Interviewer: What is the target?

Designer: A bacterial RNA methyltransferase, possibly just one domain of it.

Interviewer: Here is its sequence: MVYDQNLELAIDGVCNRWRGLKKKSMFGGIGYLLNGNMAFGIWQDHLVVRCGPKPYQECLEKDHTRVFDVTGRVMKGWVMVAPAGWAKTATLKAWMEIGRSFAKTLPPK

And the starting nanobody, numbered sequentially rather than by an antibody scheme: QVQLQESGGGLVQPGGSLRLSCAASGTTVSKNNFGWYRQAPGKERELVASIYSFGGTSYAESVEGRFTISRDNVKNTLYLQMNSLKPEDTAMYYCRDYKSYSWGQGTQVTVSS

Here is the predicted structure of the unmutated complex.
């Protein structure tokens, strides 16, 4: 598979009642878009989180994170979370809420 | 330790063809996912093509139909066949191992009349 199906199932289980989310296949991954703005997603076995500019540095200081540079350049305000960082549902949901909260601040697309 | 070495770049006229190679060690081409990226002068590096361990491929819109990513599991090597080359394909081309996030050194492709 292009991406981790267990991560997809776990994300879907956390967000199945969240309104305004749309799952979209993307180049090499999956994006979850809140009113047209990506909140979080999947690249390989990593959770991708759009945390935004304010929490960015704090998010990068957390365990199991790395910069999101799959596009070829480092995307400020985005982090990737390795399997150890999303394996527990509570921690996965906390990351997803960070992305959801930032996407809510953006104009609908 | 993952090492990736690109080769096969060069100077070619518009409409020409090149095949890039990426020899890998410390990672297994048949078991992991890989990509080719490129960076033109003054531009940001961009993803061009990916190949997945299950055999699937994907391409950037700008190269679809012209470029083909492939692999030789015996030689542990990735390839990028580039056909119908255009001046805008001029760039340094890099392969990347998605497990380690390692880059190769790059190989220059120049498309010029």
């Amino acid at each position: 598979m292009v991406y981790d199906q267990n991560l997809e199932l776990a994300i879907d289980g956390v967000c199945n009642r969240w309104r305004g989310l749309k799952k979209k296949s993307m180049f090499g991954g999956i994006g979850y878009l809140l009113n047209g703005n990506m909140a979080f997603g999947i690249w390989q076995d990593h959770l991708v989180v759009r945390c935004g500019p304010k929490p960015y540095q704090e998010c990068l200081e957390k365990d199991h994170t790395r910069v999101f540079d799959v596009t070829g350049r480092v995307m400020k305000g985005w982090v990737m979370v390795a399997p150890a960082g999303w394996a527990k549902t509570a921690t996965l949901k906390a990351w997803m809420e960070i992305g959801r909260s930032f996407a809510k601040t953006l104009p609908p697309k | 330790q993952v090492q990736l070495q690109e080769s096969g770049g060069g100077l070619v006229q518009p409409g020409g063809s090149l095949r890039l190679s990426c020899a890998a060690s410390g990672t297994t081409v048949s078991k992991n996912n890989f990509g080719w990226y490129r960076q033109a002068p003054g531009k940001e590096r961009e993803l061009v093509a990916s190949i997945y361990s299950f055999g699937g491929t994907s391409y950037a819109e700008s190269v679809e139909g012209r470029f083909t990513i492939s692999r030789d599991n015996v030689k542990n090597t990735l390839y990028l066949q580039m056909n119908s080359l255009k001046p805008e394909d001029t760039a340094m081309y890099y392969c990347r191992d998605y497990k380690s996030y390692s880059w190769g050194q790059g190989t220059q492709v120049t498309v010029s009349s």

Where is the site?

Designer: It spans target strands bearing Trp43, His46, Arg66 and Met80, and loops bearing Met1, Val2, Phe27, Gly28, Gln44 and Asp69 through Arg73. All structures and outcomes here come from computation, not experiment. The starting nanobody has no reliable pose.

Interviewer: Any binding penalty from changing the binder's phenylalanine 54 to asparagine, in CDR2?

Designer: None; a bonus is predicted. A pose emerges, with Asn54 grazing the target's Met1, though so light a contact hardly explains the gain. This becomes the parent, the best design so far, on which the next trial builds.

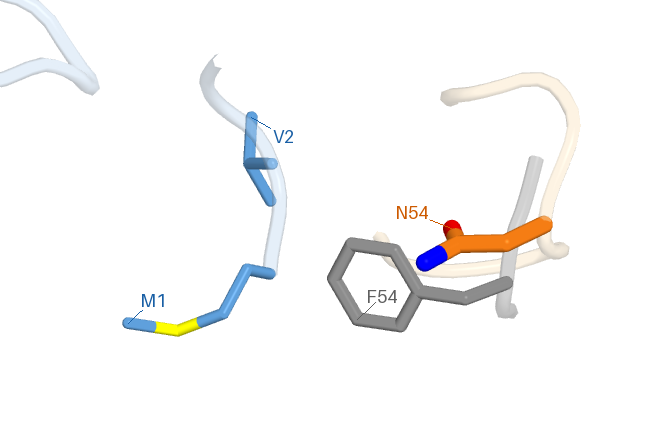
Phenylalanine 54 to asparagine near target Met1 and Val2, with the old side chain gray, the new orange and target residues blue. Each close-up shows one of several predicted models, with close polar atoms joined by dashes; the text goes by what most predictions agree on, which may be fewer bonds.

Interviewer: Is tyrosine 98 to histidine with tyrosine 101 to glutamine, both in CDR3, expected to keep, gain or lose binding?

Designer: Likely to lose a lot. Tyr98 rests against the target's Trp43 and Gln44, and Tyr101 against its Arg66 and Met80. With smaller, more polar replacements, no dependable pose remains.

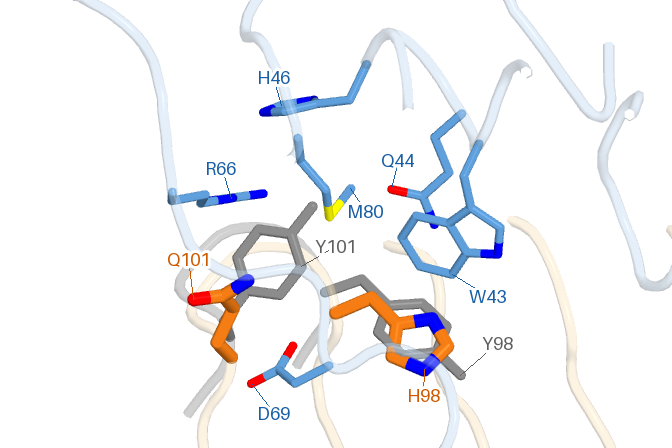
Tyrosine 98 to histidine and tyrosine 101 to glutamine, with target Trp43, Gln44, Arg66 and Met80.

Interviewer: Could asparagine 33 to aspartate, in CDR1, with arginine 96 to glutamine, in CDR3, cost some grip?

Designer: Yes, the predicted grip loosens sharply, leaving the pose uncertain. Asn33 hydrogen-bonds to the target's Gln44. Arg96, despite the target's like-charged Arg66 nearby, forms a salt bridge with its Asp69, which neutral glutamine cannot do. Either replacement could be responsible.

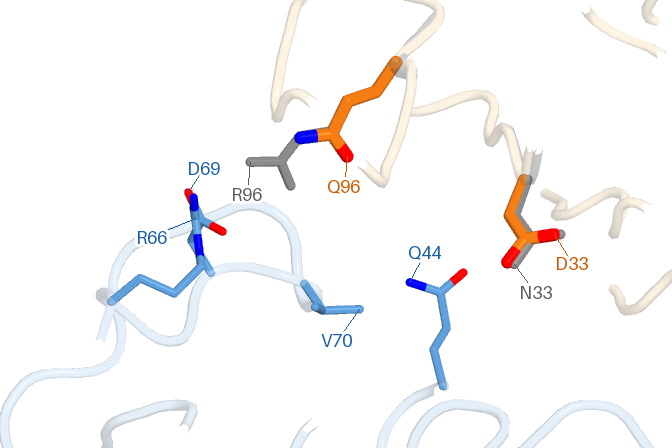
Asparagine 33 to aspartate and arginine 96 to glutamine, overlaid on the parent's pose, with target Gln44, Arg66 and Asp69.

Interviewer: Would asparagine 54 to aspartate help or hurt?

Designer: Hurt badly, the predictions say. Asn54 only brushes the target's Met1, yet aspartate leaves no reliable pose. The shapes are similar, so perhaps negative charge is unwelcome here.

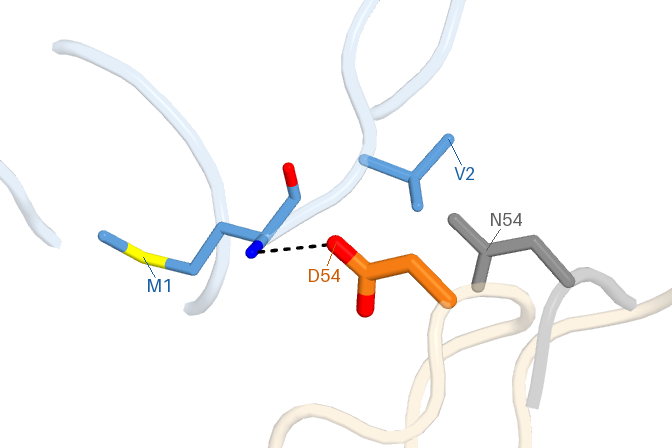
Asparagine 54 to aspartate beside target Met1 and Val2.

Interviewer: Is tyrosine 52 to tryptophan, in CDR2, with tyrosine 101 to aspartate likely to make the binder stickier?

Designer: No, likely far less sticky, with no settled pose. Tyr52 lies against the target's Val2, where tryptophan may be too bulky, while aspartate removes the ring that meets its Arg66 and Met80. The effects can't be separated.

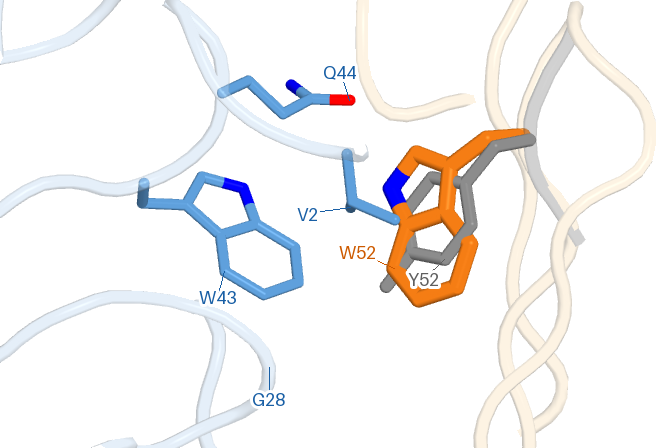
Tyrosine 52 to tryptophan, overlaid on the parent's pose, with target Val2 and Gln44.

Interviewer: Any penalty from tyrosine 52 to threonine?

Designer: None; the predicted bonus is large. Thr52 keeps the contact with target Val2 and adds Gln44. Elsewhere, binder Leu47 gains packing on target Trp43, binder Ala60 on target Phe27, and binder Tyr98 on target Val70. The smaller side chain seems to let the surfaces settle together. This is the new parent.

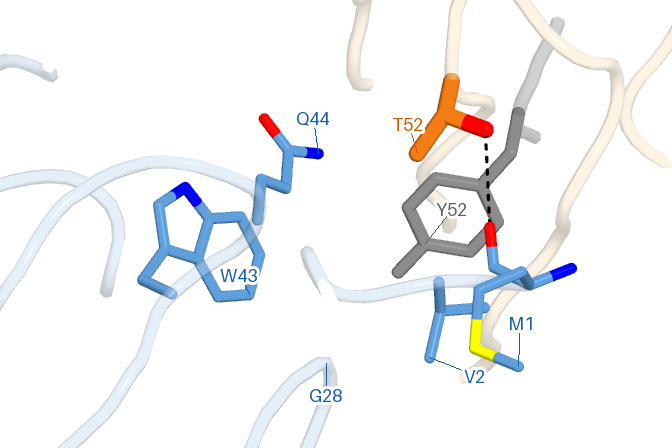
Tyrosine 52 to threonine among target Met1, Val2, Trp43 and Gln44.

Interviewer: Should tyrosine 101 to glutamine, on its own, keep, gain or lose binding?

Designer: It's expected to lose heavily. In this parent Tyr101 leans on the target's Arg66, and glutamine leaves no trustworthy pose. A flat ring probably suits arginine better than a flexible amide does.

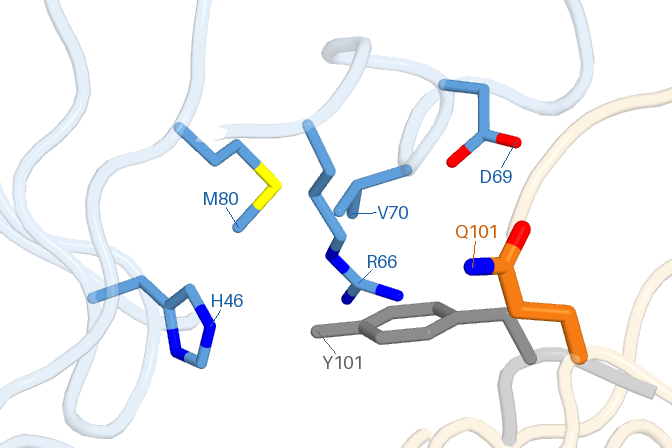
Tyrosine 101 to glutamine near target His46, Arg66 and Val70.

Interviewer: Could glycine 56 to serine, in CDR2, cost some grip?

Designer: Yes, the modelled grip loosens. Gly56 skims the target's Met1 and Val2; serine hydrogen-bonds to the Met1 backbone and packs against Val2. But binder Leu47 loses target Trp43 and its backbone hydrogen bond with target Thr71, and binder Tyr98 loses target Val70. Those losses apparently outweigh the local gain.

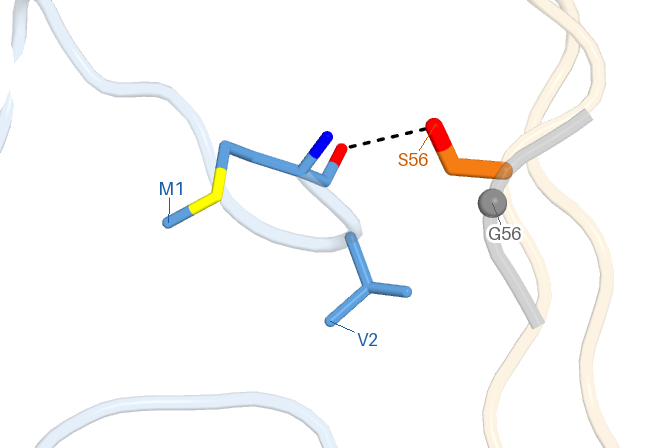
Glycine 56 to serine beside target Met1 and Val2.

Interviewer: Would threonine 52 to tyrosine with serine 58 to aspartate, also in CDR2, help or hurt?

Designer: They're predicted to hurt greatly. Asp58 touches the target's Phe27 as serine does, but Tyr52 keeps only Val2, dropping Gln44. Binder Leu47 and Ala60 lose their contacts with target Trp43, Thr71 and Phe27. That resembles the threonine gain reversed, though aspartate may contribute.

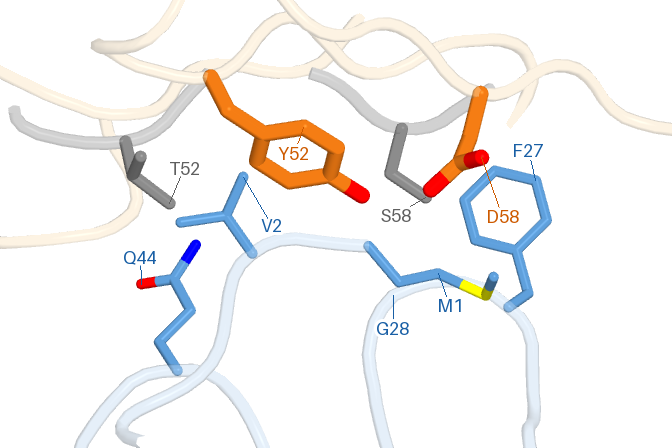
Threonine 52 to tyrosine and serine 58 to aspartate, with target Val2, Phe27 and Gln44.

Interviewer: Is asparagine 33 to lysine with arginine 96 to lysine likely to make it stickier?

Designer: No, likely much less sticky, and the pose becomes unreliable. Lys96 keeps the charge but may not reproduce arginine's bonding to the target's Asp69, while Lys33 may be too long beside its Gln44. Neither is tested alone.

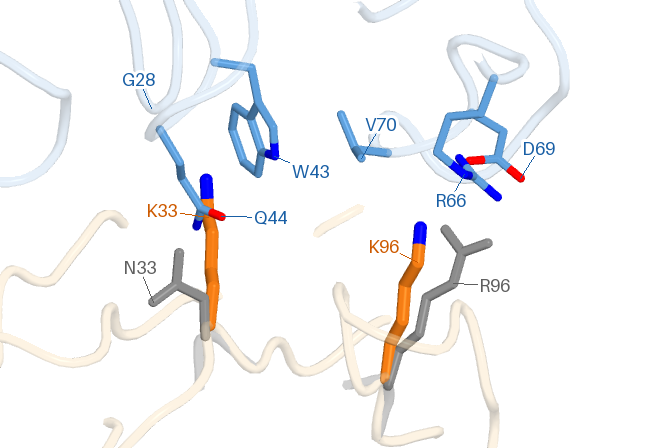
Asparagine 33 to lysine and arginine 96 to lysine, overlaid on the parent's pose, with target Gln44 and Asp69.

Interviewer: Any penalty from serine 50 to asparagine, in CDR2, with tyrosine 101 to leucine?

Designer: Yes, a large predicted penalty. Ser50 grazes the target's Trp43 and Gln44; asparagine presses on Trp43. Leu101 still meets target Arg66. However, binder Leu47 loses its backbone bond to target Thr71, and binder Thr52 loses target Gln44. Crowding or the missing ring could be the cause.

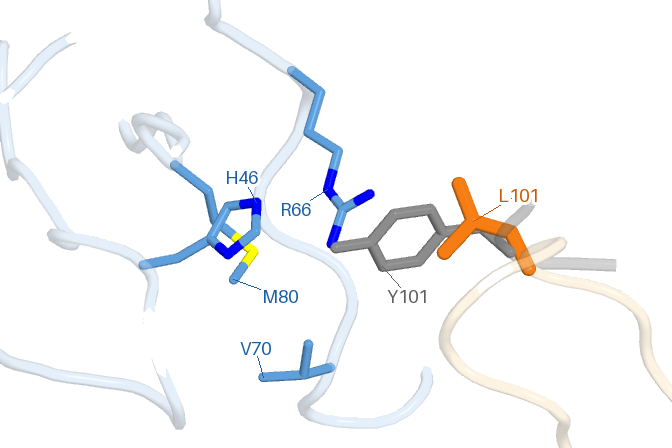
Tyrosine 101 to leucine near target His46, Arg66 and Val70.

Interviewer: Would threonine 52 to tyrosine with lysine 99 to serine, in CDR3, keep, gain or lose binding?

Designer: Likely lose a great deal. Neither residue at 99 makes a lasting target contact. Tyr52 again misses the target's Gln44, and the same Leu47 and Ala60 contacts vanish from the binder, which suggests tyrosine is the trouble.

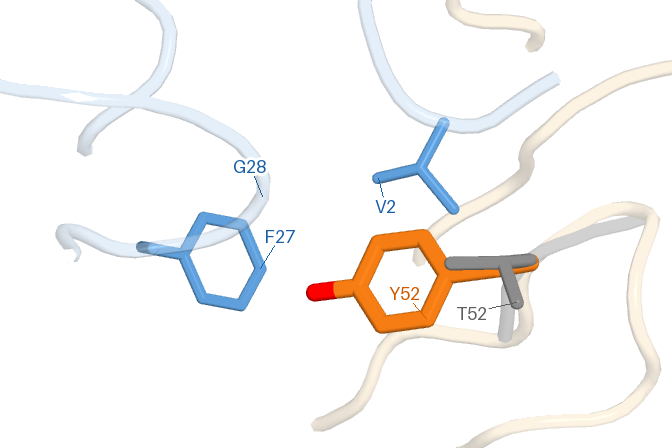
Threonine 52 to tyrosine, with the parent overlaid on the new pose, near target Val2, Phe27 and Gly28.

Interviewer: Could tyrosine 101 to phenylalanine cost some grip?

Designer: Yes, the computed grip loosens. The ring still sits against the target's Arg66, but binder Leu47 loses target Trp43 and binder Tyr98 loses target Val70. The contacts don't show why removing a hydroxyl does that.

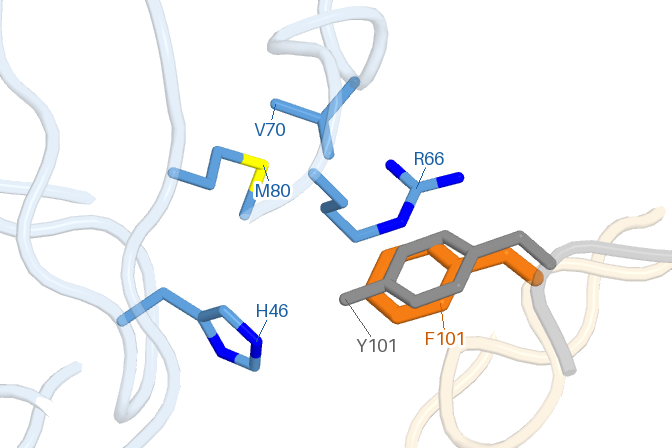
Tyrosine 101 to phenylalanine near target His46, Arg66 and Val70.

Interviewer: Would glycine 56 to tyrosine help or hurt?

Designer: It's expected to hurt. Tyrosine turns a glancing touch on the target's Met1 and Val2 into packing, but binder Thr52 loses target Gln44 and binder Tyr98 loses target Val70. As with serine, a side chain here seems to shift the fit.

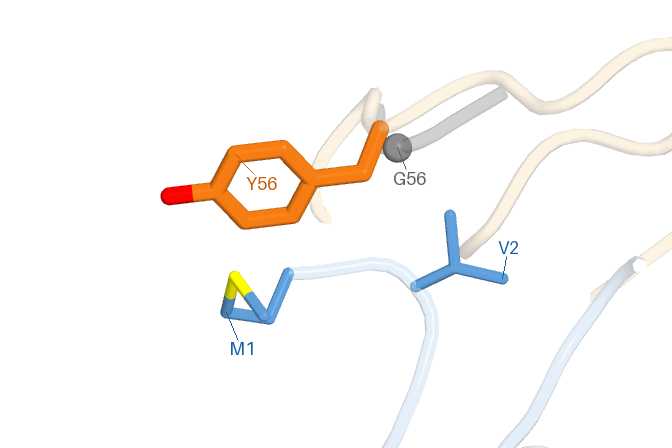
Glycine 56 to tyrosine beside target Met1 and Val2.

Interviewer: Is tyrosine 98 to serine likely to make it stickier?

Designer: No, likely far less sticky. Tyr98 spans the target's Trp43, Gln44 and Val70. Serine presumably cannot fill that space, and no convincing pose survives.

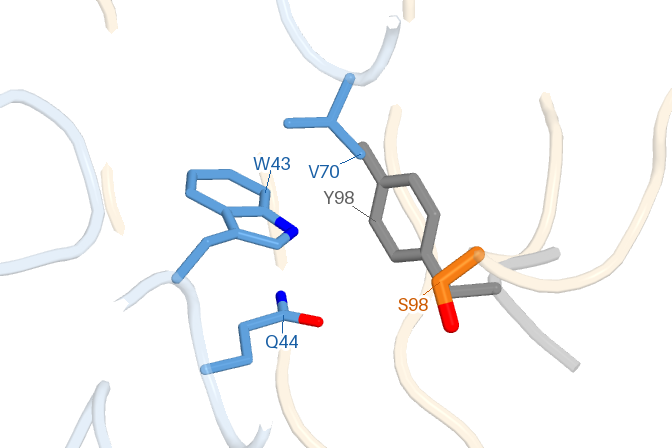
Tyrosine 98 to serine, overlaid on the parent's pose, with target Trp43, Gln44 and Val70.

Interviewer: Any penalty from serine 58 to proline with tyrosine 101 to tryptophan?

Designer: None; a bonus is predicted. Pro58 keeps the target's Phe27 and adds Val2 and Gly28, while Trp101 keeps its Arg66 and adds His46 and Val70. Binder Asn54 now packs on target Met1 and hydrogen-bonds to its backbone, though binder Tyr98 loses target Val70. Broader nonpolar contact plausibly helps, but neither replacement can take sole credit. Both are kept.

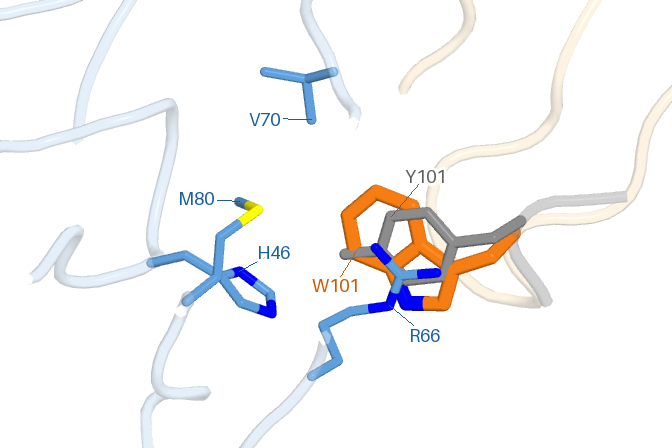
Tyrosine 101 to tryptophan among target His46, Arg66, Val70 and Met80.

Interviewer: Which design is best overall?

Designer: That one, carrying Thr52, Asn54, Pro58 and Trp101. It has a confident modelled interface and far better predicted binding than the start.

Its sequence is: QVQLQESGGGLVQPGGSLRLSCAASGTTVSKNNFGWYRQAPGKERELVASITSNGGTPYAESVEGRFTISRDNVKNTLYLQMNSLKPEDTAMYYCRDYKSWSWGQGTQVTVSS

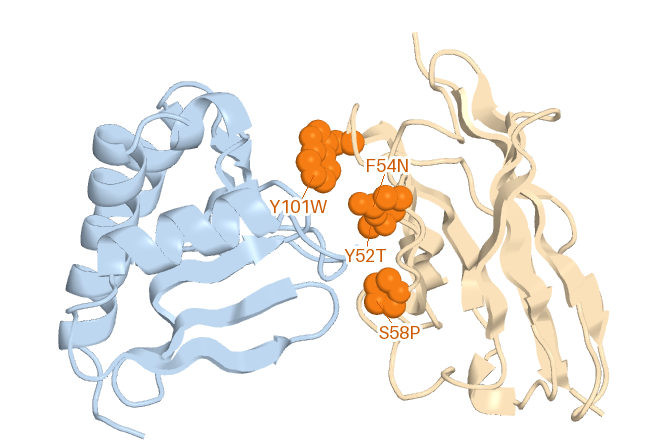
The final complex, with the target pale blue, the binder pale orange and side chains differing from the start as orange spheres.

Interviewer: What does this target want from a binder?

Designer: The predictions favor large aromatics in CDR3: Tyr98 against target Trp43 and Gln44, and Trp101 against target His46, Arg66 and Val70. Along the target's N-terminus and Phe27, they favor a compact CDR2, with small Thr52, neutral Asn54, bare Gly56 and Pro58, the last supported only alongside Trp101.

They also favor keeping binder Asn33 bonded to target Gln44 and binder Arg96 paired with target Asp69, although those were only replaced together. The framework contributes too: Tyr37, Arg45 and Leu47 meet the target's Val70 to Gly72 stretch, and binder Glu44 forms a salt bridge with target Arg73.

They disfavor bulk at binder position 52, aspartate at 54, added side chains at 56, and smaller residues at 98 or 101.